Q: The target is a bacterial leucine-rich repeat domain-containing protein.

Target sequence: MNQEYVLDLFFSMNGDLDKINAFMDEKLKGPNTRKITTFEMFVKSRLATNPKVLKMAKMEVSPMEAAYLSLYPALAELEVLDLRQNFLGDSGLEVIAHSEILKNLKQLDLRNNQISRVGMEALAQSKTLTQLEKIDLRSNKLGKRWEEKLKEYETFANLKEIRTL

Starting minibinder: RRLLRSPDQRAALIAKAVRYIQSRLPPGRTRRGVAMRLFRDPDGIWWFFVLLVYTDPDGDLEVAIYLFELTEDGPRPVIETTARR

Modelled complex:
Amino acid sequence: MNQEYVLDLFFSMNGDLDKINAFMDEKLKGPNTRKITTFEMFVKSRLATNPKVLKMAKMEVSPMEAAYLSLYPALAELEVLDLRQNFLGDSGLEVIAHSEILKNLKQLDLRNNQISRVGMEALAQSKTLTQLEKIDLRSNKLGKRWEEKLKEYETFANLKEIRTL
Amino acid sequence: RRLLRSPDQRAALIAKAVRYIQSRLPPGRTRRGVAMRLFRDPDGIWWFFVLLVYTDPDGDLEVAIYLFELTEDGPRPVIETTARR
């Protein structure tokens, strides 16, 4: 895609996401194009029921879906995020951990997401997730030392429970 | 130009691109939406596109566009622009 297509998309559609997505789908047809629109539909549907709770366990959430979640303004009220049994990885945790949108999260379930020490170091550097009270990290092959270490960071002063084992 | 063959390599580049965007987001915006695409051009180069739509505090529509070339040295922002209407 060249710069002209992006500029035409921007100006011709004036922020209409349905038109933008339809235009992108038409112009970026190919086996290597990945889009987020099916995932977005599930997120919107679940937020319509309760804007404070998003349960996306076993939804094949990868770093691109995590990127969407980290930037999606409708999640600003979100307090509970369940991402169990997905493919977040260290990269996905990094974008979640630094999201200003997700700043009101109180509970974060990250069980079984292929998270390693690298992802935990990114989480520890968060400046945004100041409201977290519970984090579940079981089944990520993390040592128990993180249960004490993460609480030492100022951002996690409200953290009451963290599980790695 | 090197082709990014591993999904894990692309995921790491996407995360870095998103961190770039996160560091530049202005405060005080209200919710609208996000459009995202990951795609490969005919020359085999990977691109990551993000469009953010917000309503600013005055109620005006704000659109931010980011286009990254994904390279072995990191995501390279090719387009970064914000417009208000």

A: All the structures and binding effects here are computed predictions, not laboratory measurements.

Q: The first mutant is R37N+T81R. On binder strand 1, R37 forms a salt bridge with target D25, hydrogen-bonds to N21 and touches M24, L28 and K35. T81, on strand 4, has no lasting contact. What happens?

A: Predicted affinity increases, and this becomes the template. N37 keeps M24 and L28 and hydrogen-bonds to D25, while R81 hydrogen-bonds to target Q3. The binder shifts, losing its Q22 hydrogen bonds, but its V34 and M36 backbones now bond to target N21. The shorter asparagine may let strand 1 settle against N21, though neither substitution is tested alone.

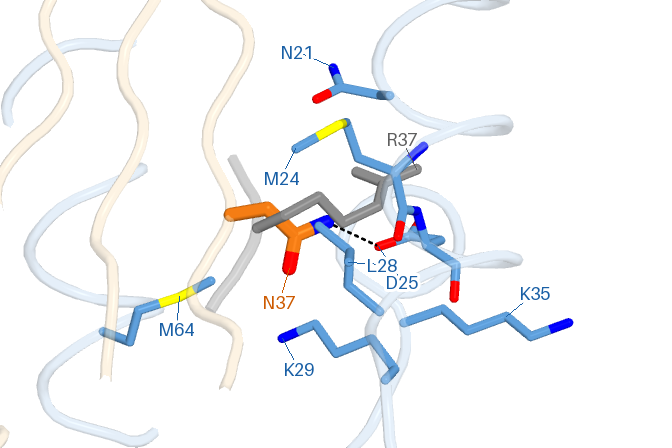
R37N, with the old side chain gray, the new one orange, and target residues including N21, M24, D25 and L28 blue. Only one of the repeated predictions is pictured each time, with dashes for its possible hydrogen bonds; only those that persist from model to model count as bonds in the text.

Q: What about L38W+V63Y? Binder L38, on strand 1, grazes target M64, and V63, on strand 3, touches target F10.

A: Predicted affinity is essentially unchanged, so the template stays. W38 rests against target M64, and Y63 reaches F10 and G15. Both rings fit, but other contacts come and go, apparently with no net benefit.

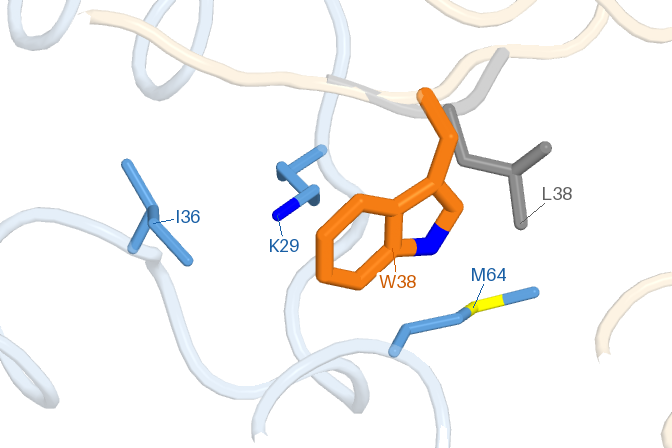
L38W with target K29, I36 and M64.

Q: In V34I+L67I, binder V34 lies against target Y68, L71 and Y72, with its backbone bonded to N21. Binder L67, on strand 3, touches target M1. How does it fare?

A: It scores below the template in the prediction. I34 keeps the same partners, and I67 trades target M1 for V6. The contacts offer no clear explanation.

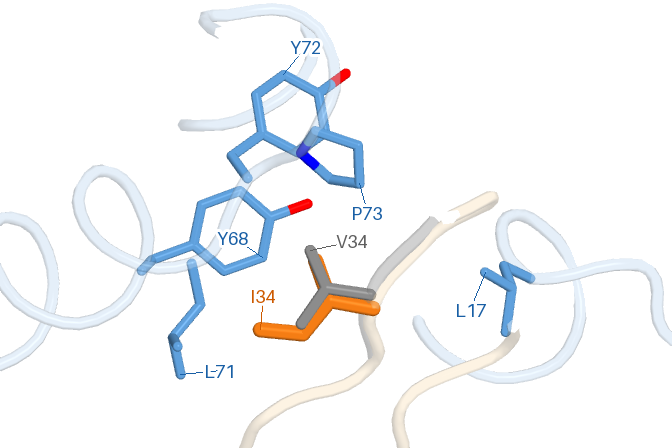
V34I with target Y68, L71 and Y72.

Q: G33Y+M36Y changes strand 1 twice. Binder G33 only brushes target L17 and P73, while M36 bonds to N21 through its backbone and nestles against M64, A67 and Y68. What follows?

A: Predicted affinity decreases sharply, and the binder cannot be placed reliably, leaving no new contacts to interpret. Plausibly one or both rigid rings are too bulky for sites that held a glycine and a flexible methionine.

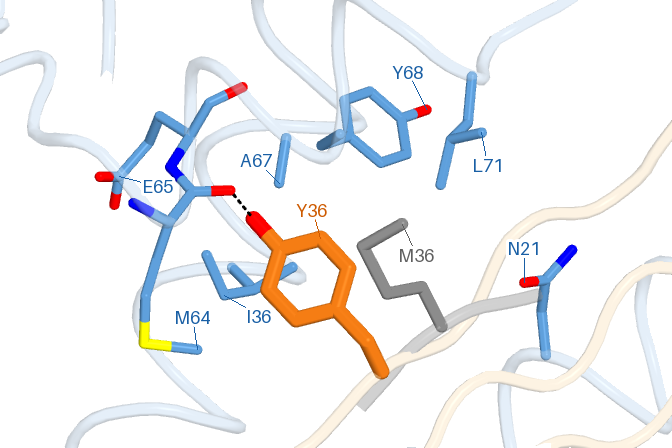
M36Y with target N21, M64, A67 and Y68.

Q: And A11S+R81H? Binder A11, in the helix, touches target P63, and R81 hydrogen-bonds to target Q3.

A: This is a poorer predicted binder. Both new residues keep those contacts, but binder I14 loses target M64 and binder F39 loses M1. A polar serine may suit the proline surface less than alanine does, though the histidine could also be responsible.

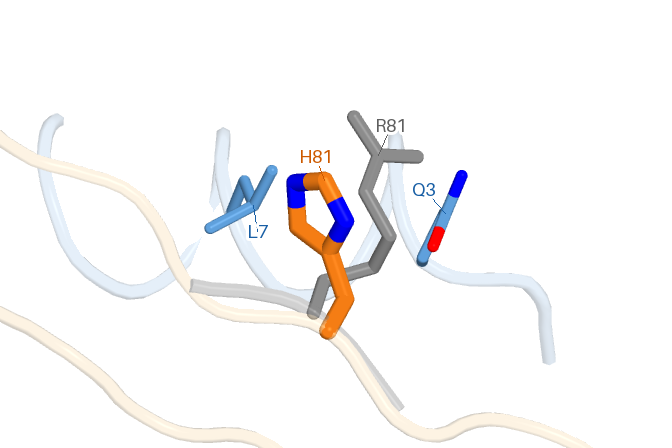
R81H with target Q3 and L7.

Q: Consider N37H+I79H. Binder N37 bonds to target D25 beside M24 and L28, and I79, on strand 4, contacts target N2, Q3 and V6.

A: The computed result is about level with the template, which is retained. H37 hydrogen-bonds to both N21 and D25 on the target, whereas H79 keeps only Q3. A gain at one site may offset a loss at the other.

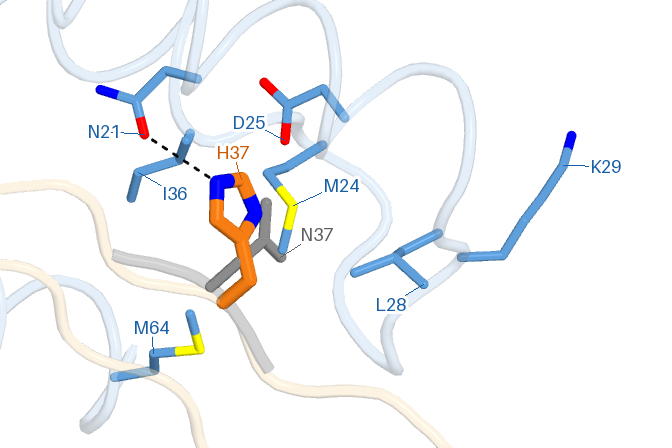
N37H with target N21, M24, D25 and I36.

Q: What does G33I+V78A do? Binder G33 has just its faint contact with target L17 and P73, and V78, on strand 4, has no regular partner.

A: It is predicted to diminish binding greatly. I33 takes over target Y68 and L71, and binder V34 loses them along with Y72. A78 still has no partner. As with tyrosine, bulk at 33 accompanies a large drop, suggesting that glycine lets the strand sit properly.

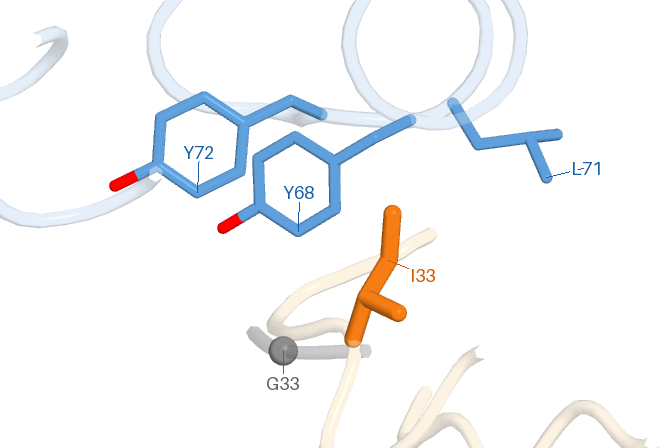
G33I with target Y68, L71 and Y72, the old binder superimposed on the new pose.

Q: In R19Y+N37Y, binder R19, in the helix, forms a salt bridge with target E94 and touches H98. N37 holds its bond to target D25. What is the result?

A: The pair is computed to be strongly unfavorable. Y19 finds no stable contact. Y37 still bonds to target D25, but the binder moves and both of its strand 1 backbone bonds to N21 disappear. The lost charge pair and the displaced strand could each contribute.

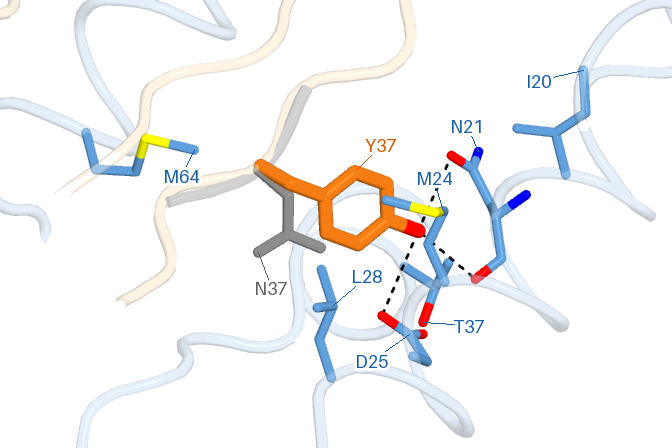
N37Y with target N21, M24, D25 and L28.

Q: N37R+I79V restores the original arginine. Binder N37 touches target M24, D25 and L28, and I79 touches N2, Q3 and V6. How does it compare?

A: Predicted affinity decreases. R37 regains its salt bridge with target D25, and V79 touches only L7. The binder's Q22 hydrogen bonds return, but its V34 bond to target N21 goes. This partly reverses the first mutant, hinting that the strand's fit matters more than the salt bridge, though V79 may share the cost.

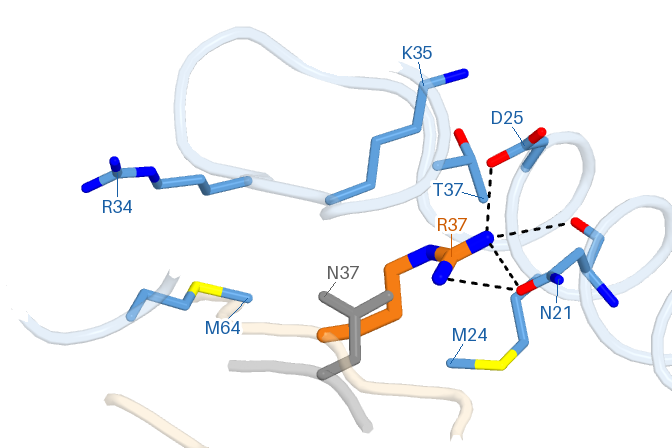
N37R with target N21, M24, D25 and K35.

Q: How about R31M+M36N? Binder R31, in a loop, rests on target P73 and I101, and M36 sits against M64, A67 and Y68.

A: That is a much poorer predicted binder. M31 keeps both partners, but N36 retains only target Y68, and the binder's bonds to N21 and D25 are lost. Asparagine is probably too short and polar for this hydrophobic patch, although R31M cannot be excluded.

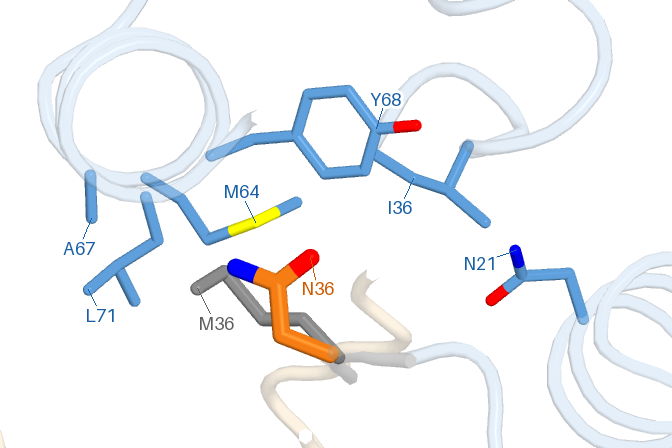
M36N with target M64, A67 and Y68.

Q: Then take A35N+N37D. Binder A35, on strand 1, lightly touches target L17, I20 and N21, and N37 hydrogen-bonds to target D25.

A: The prediction scores it far below the template. N35 meets target M24, D37 keeps only L28, and the binder shifts, losing both backbone bonds to N21. Aspartate lacks asparagine's hydrogen-bond donor and probably repels D25. The larger residue at 35 may also crowd the strand.

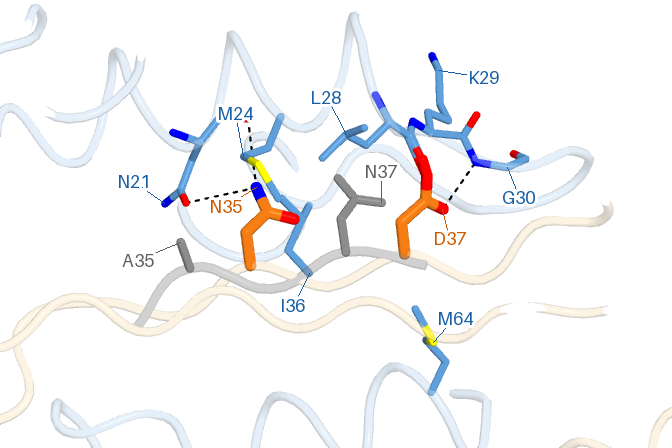
A35N+N37D with target N21, M24 and L28.

Q: F39R+R81Y replaces binder F39, which touches target M1 and L28 from strand 1, and R81, which bonds to target Q3. What is the effect?

A: It is computed to be unfavorable. R39 keeps only target L28, Y81 contacts L7 instead of Q3, and binder N37 loses its bond to D25. A charged side chain may be a poor match for the nonpolar surface around L28, though the change at 81 could matter too.

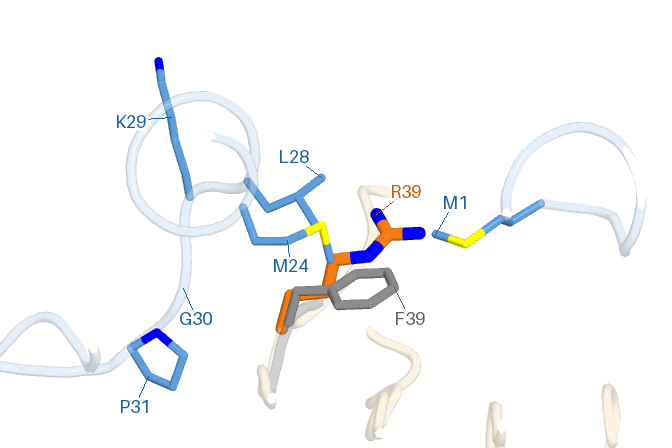
F39R with target M1, M24 and L28.

Q: What of L38D+I65F? Binder L38 skims target M64, and I65, on strand 3, contacts target V6 and L7.

A: Predicted binding hardly changes, and the template stands. D38 forms a salt bridge with target K29, and F65 keeps V6 and L7. With both tryptophan and aspartate tolerated, position 38 seems undemanding.

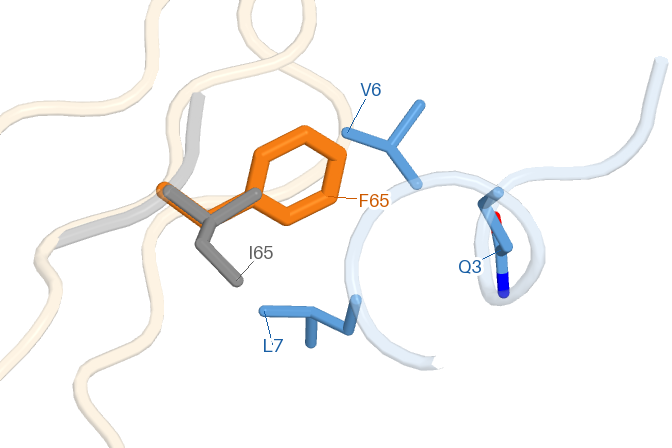
I65F with target Q3, V6 and L7.

Q: In F39Y+V63G, binder F39 touches target M1 and L28, and V63 touches target F10. What comes of it?

A: The pair is predicted to boost binding and becomes the template. Y39 lies against target M24 and L28, while G63 has little contact with F10. Binder R31 also gains a hydrogen bond to the backbone of target L71. The ring may fit better beside M24, or glycine may let the sheet adjust; their effects cannot be separated.

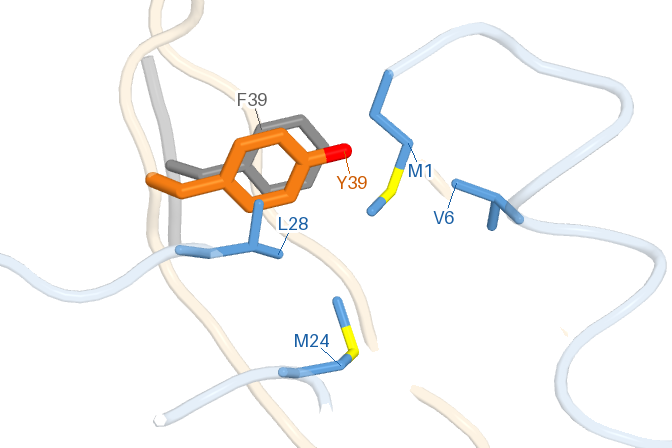
F39Y with target M1, M24 and L28.

Q: And P7L+V53G? Binder P7, in the helix, makes no consistent contact, and V53, on strand 2, sits against target F10 and L17.

A: Predicted affinity decreases relative to the new template. L7 of the binder finds no partner, and G53 scarcely reaches target F10 and L17. Removing valine probably leaves hydrophobic surface uncovered, though replacing the proline may also matter.

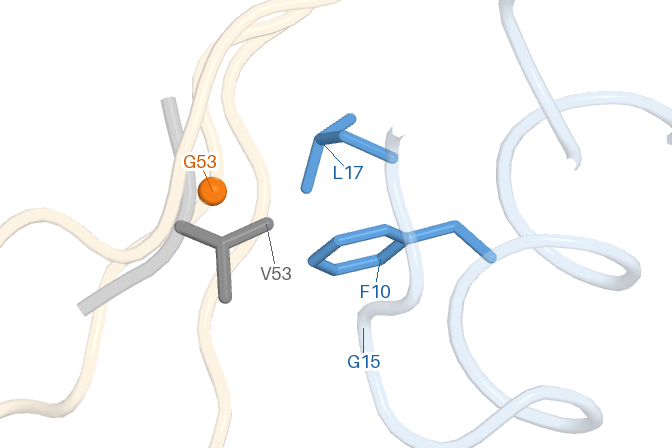
V53G with target F10, G15 and L17.

Q: In N37Y+I79A, binder N37 touches target M24 and bonds to D25, while I79 covers Q3, V6 and L7. How does that turn out?

A: It is a far poorer predicted binder. Y37 bonds to target N21 instead of D25, binder V34 loses its own bond to N21, and A79 keeps only Q3. Both mutants carrying Y37 fall steeply, suggesting that it unseats the strand, although each has a second substitution that sheds contacts.

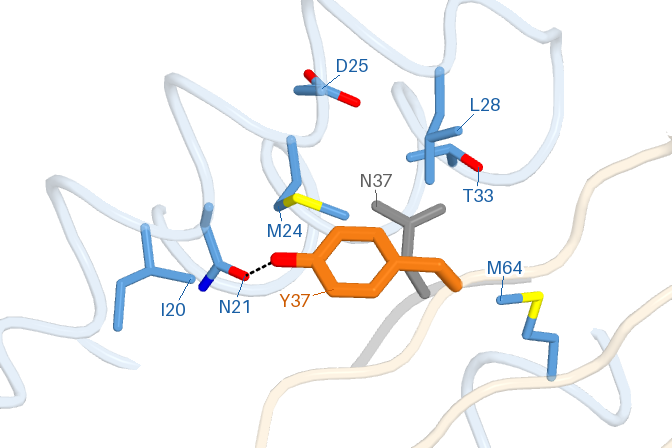
N37Y with target N21, M24, D25 and L28.

Q: Which design comes out best overall?

A: The best predicted binder carries R37N+F39Y+V63G+T81R, and its interface is modelled with confidence.

Its sequence is: RRLLRSPDQRAALIAKAVRYIQSRLPPGRTRRGVAMNLYRDPDGIWWFFVLLVYTDPDGDLEGAIYLFELTEDGPRPVIERTARR

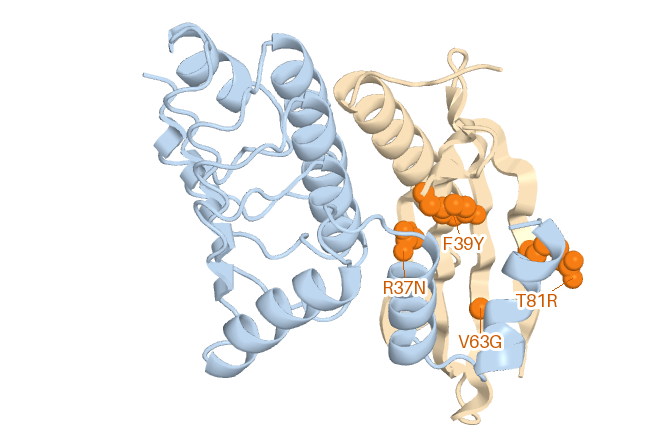
The final complex, with the target pale blue, the binder pale orange and the side chains changed from the start as orange spheres.

Q: What does this target want from a binder?

A: The predictions favor a closely seated strand 1, with the binder's V34 and M36 backbones bonded to target N21. That goes with glycine at 33, alanine at 35, valine at 34 against target Y68 and L71, and flexible, nonpolar methionine at 36 against M64, A67 and Y68. Position 37 suits a compact hydrogen-bond donor facing target D25, and 39 an aromatic ring near M24 and L28.

Elsewhere, they favor hydrophobic binder residues at 53, facing target F10 and L17, and at 79, facing V6 and L7. Arginine is retained at 19, paired with target E94, and at 31 and 81. Positions 38 and 63 tolerate very different side chains.

The changes to avoid appear to be bulk at 33, tyrosine or asparagine at 36, tyrosine or negative charge at 37, and trimming 53 or 79. Because every mutant carries two substitutions, each of these preferences remains an inference.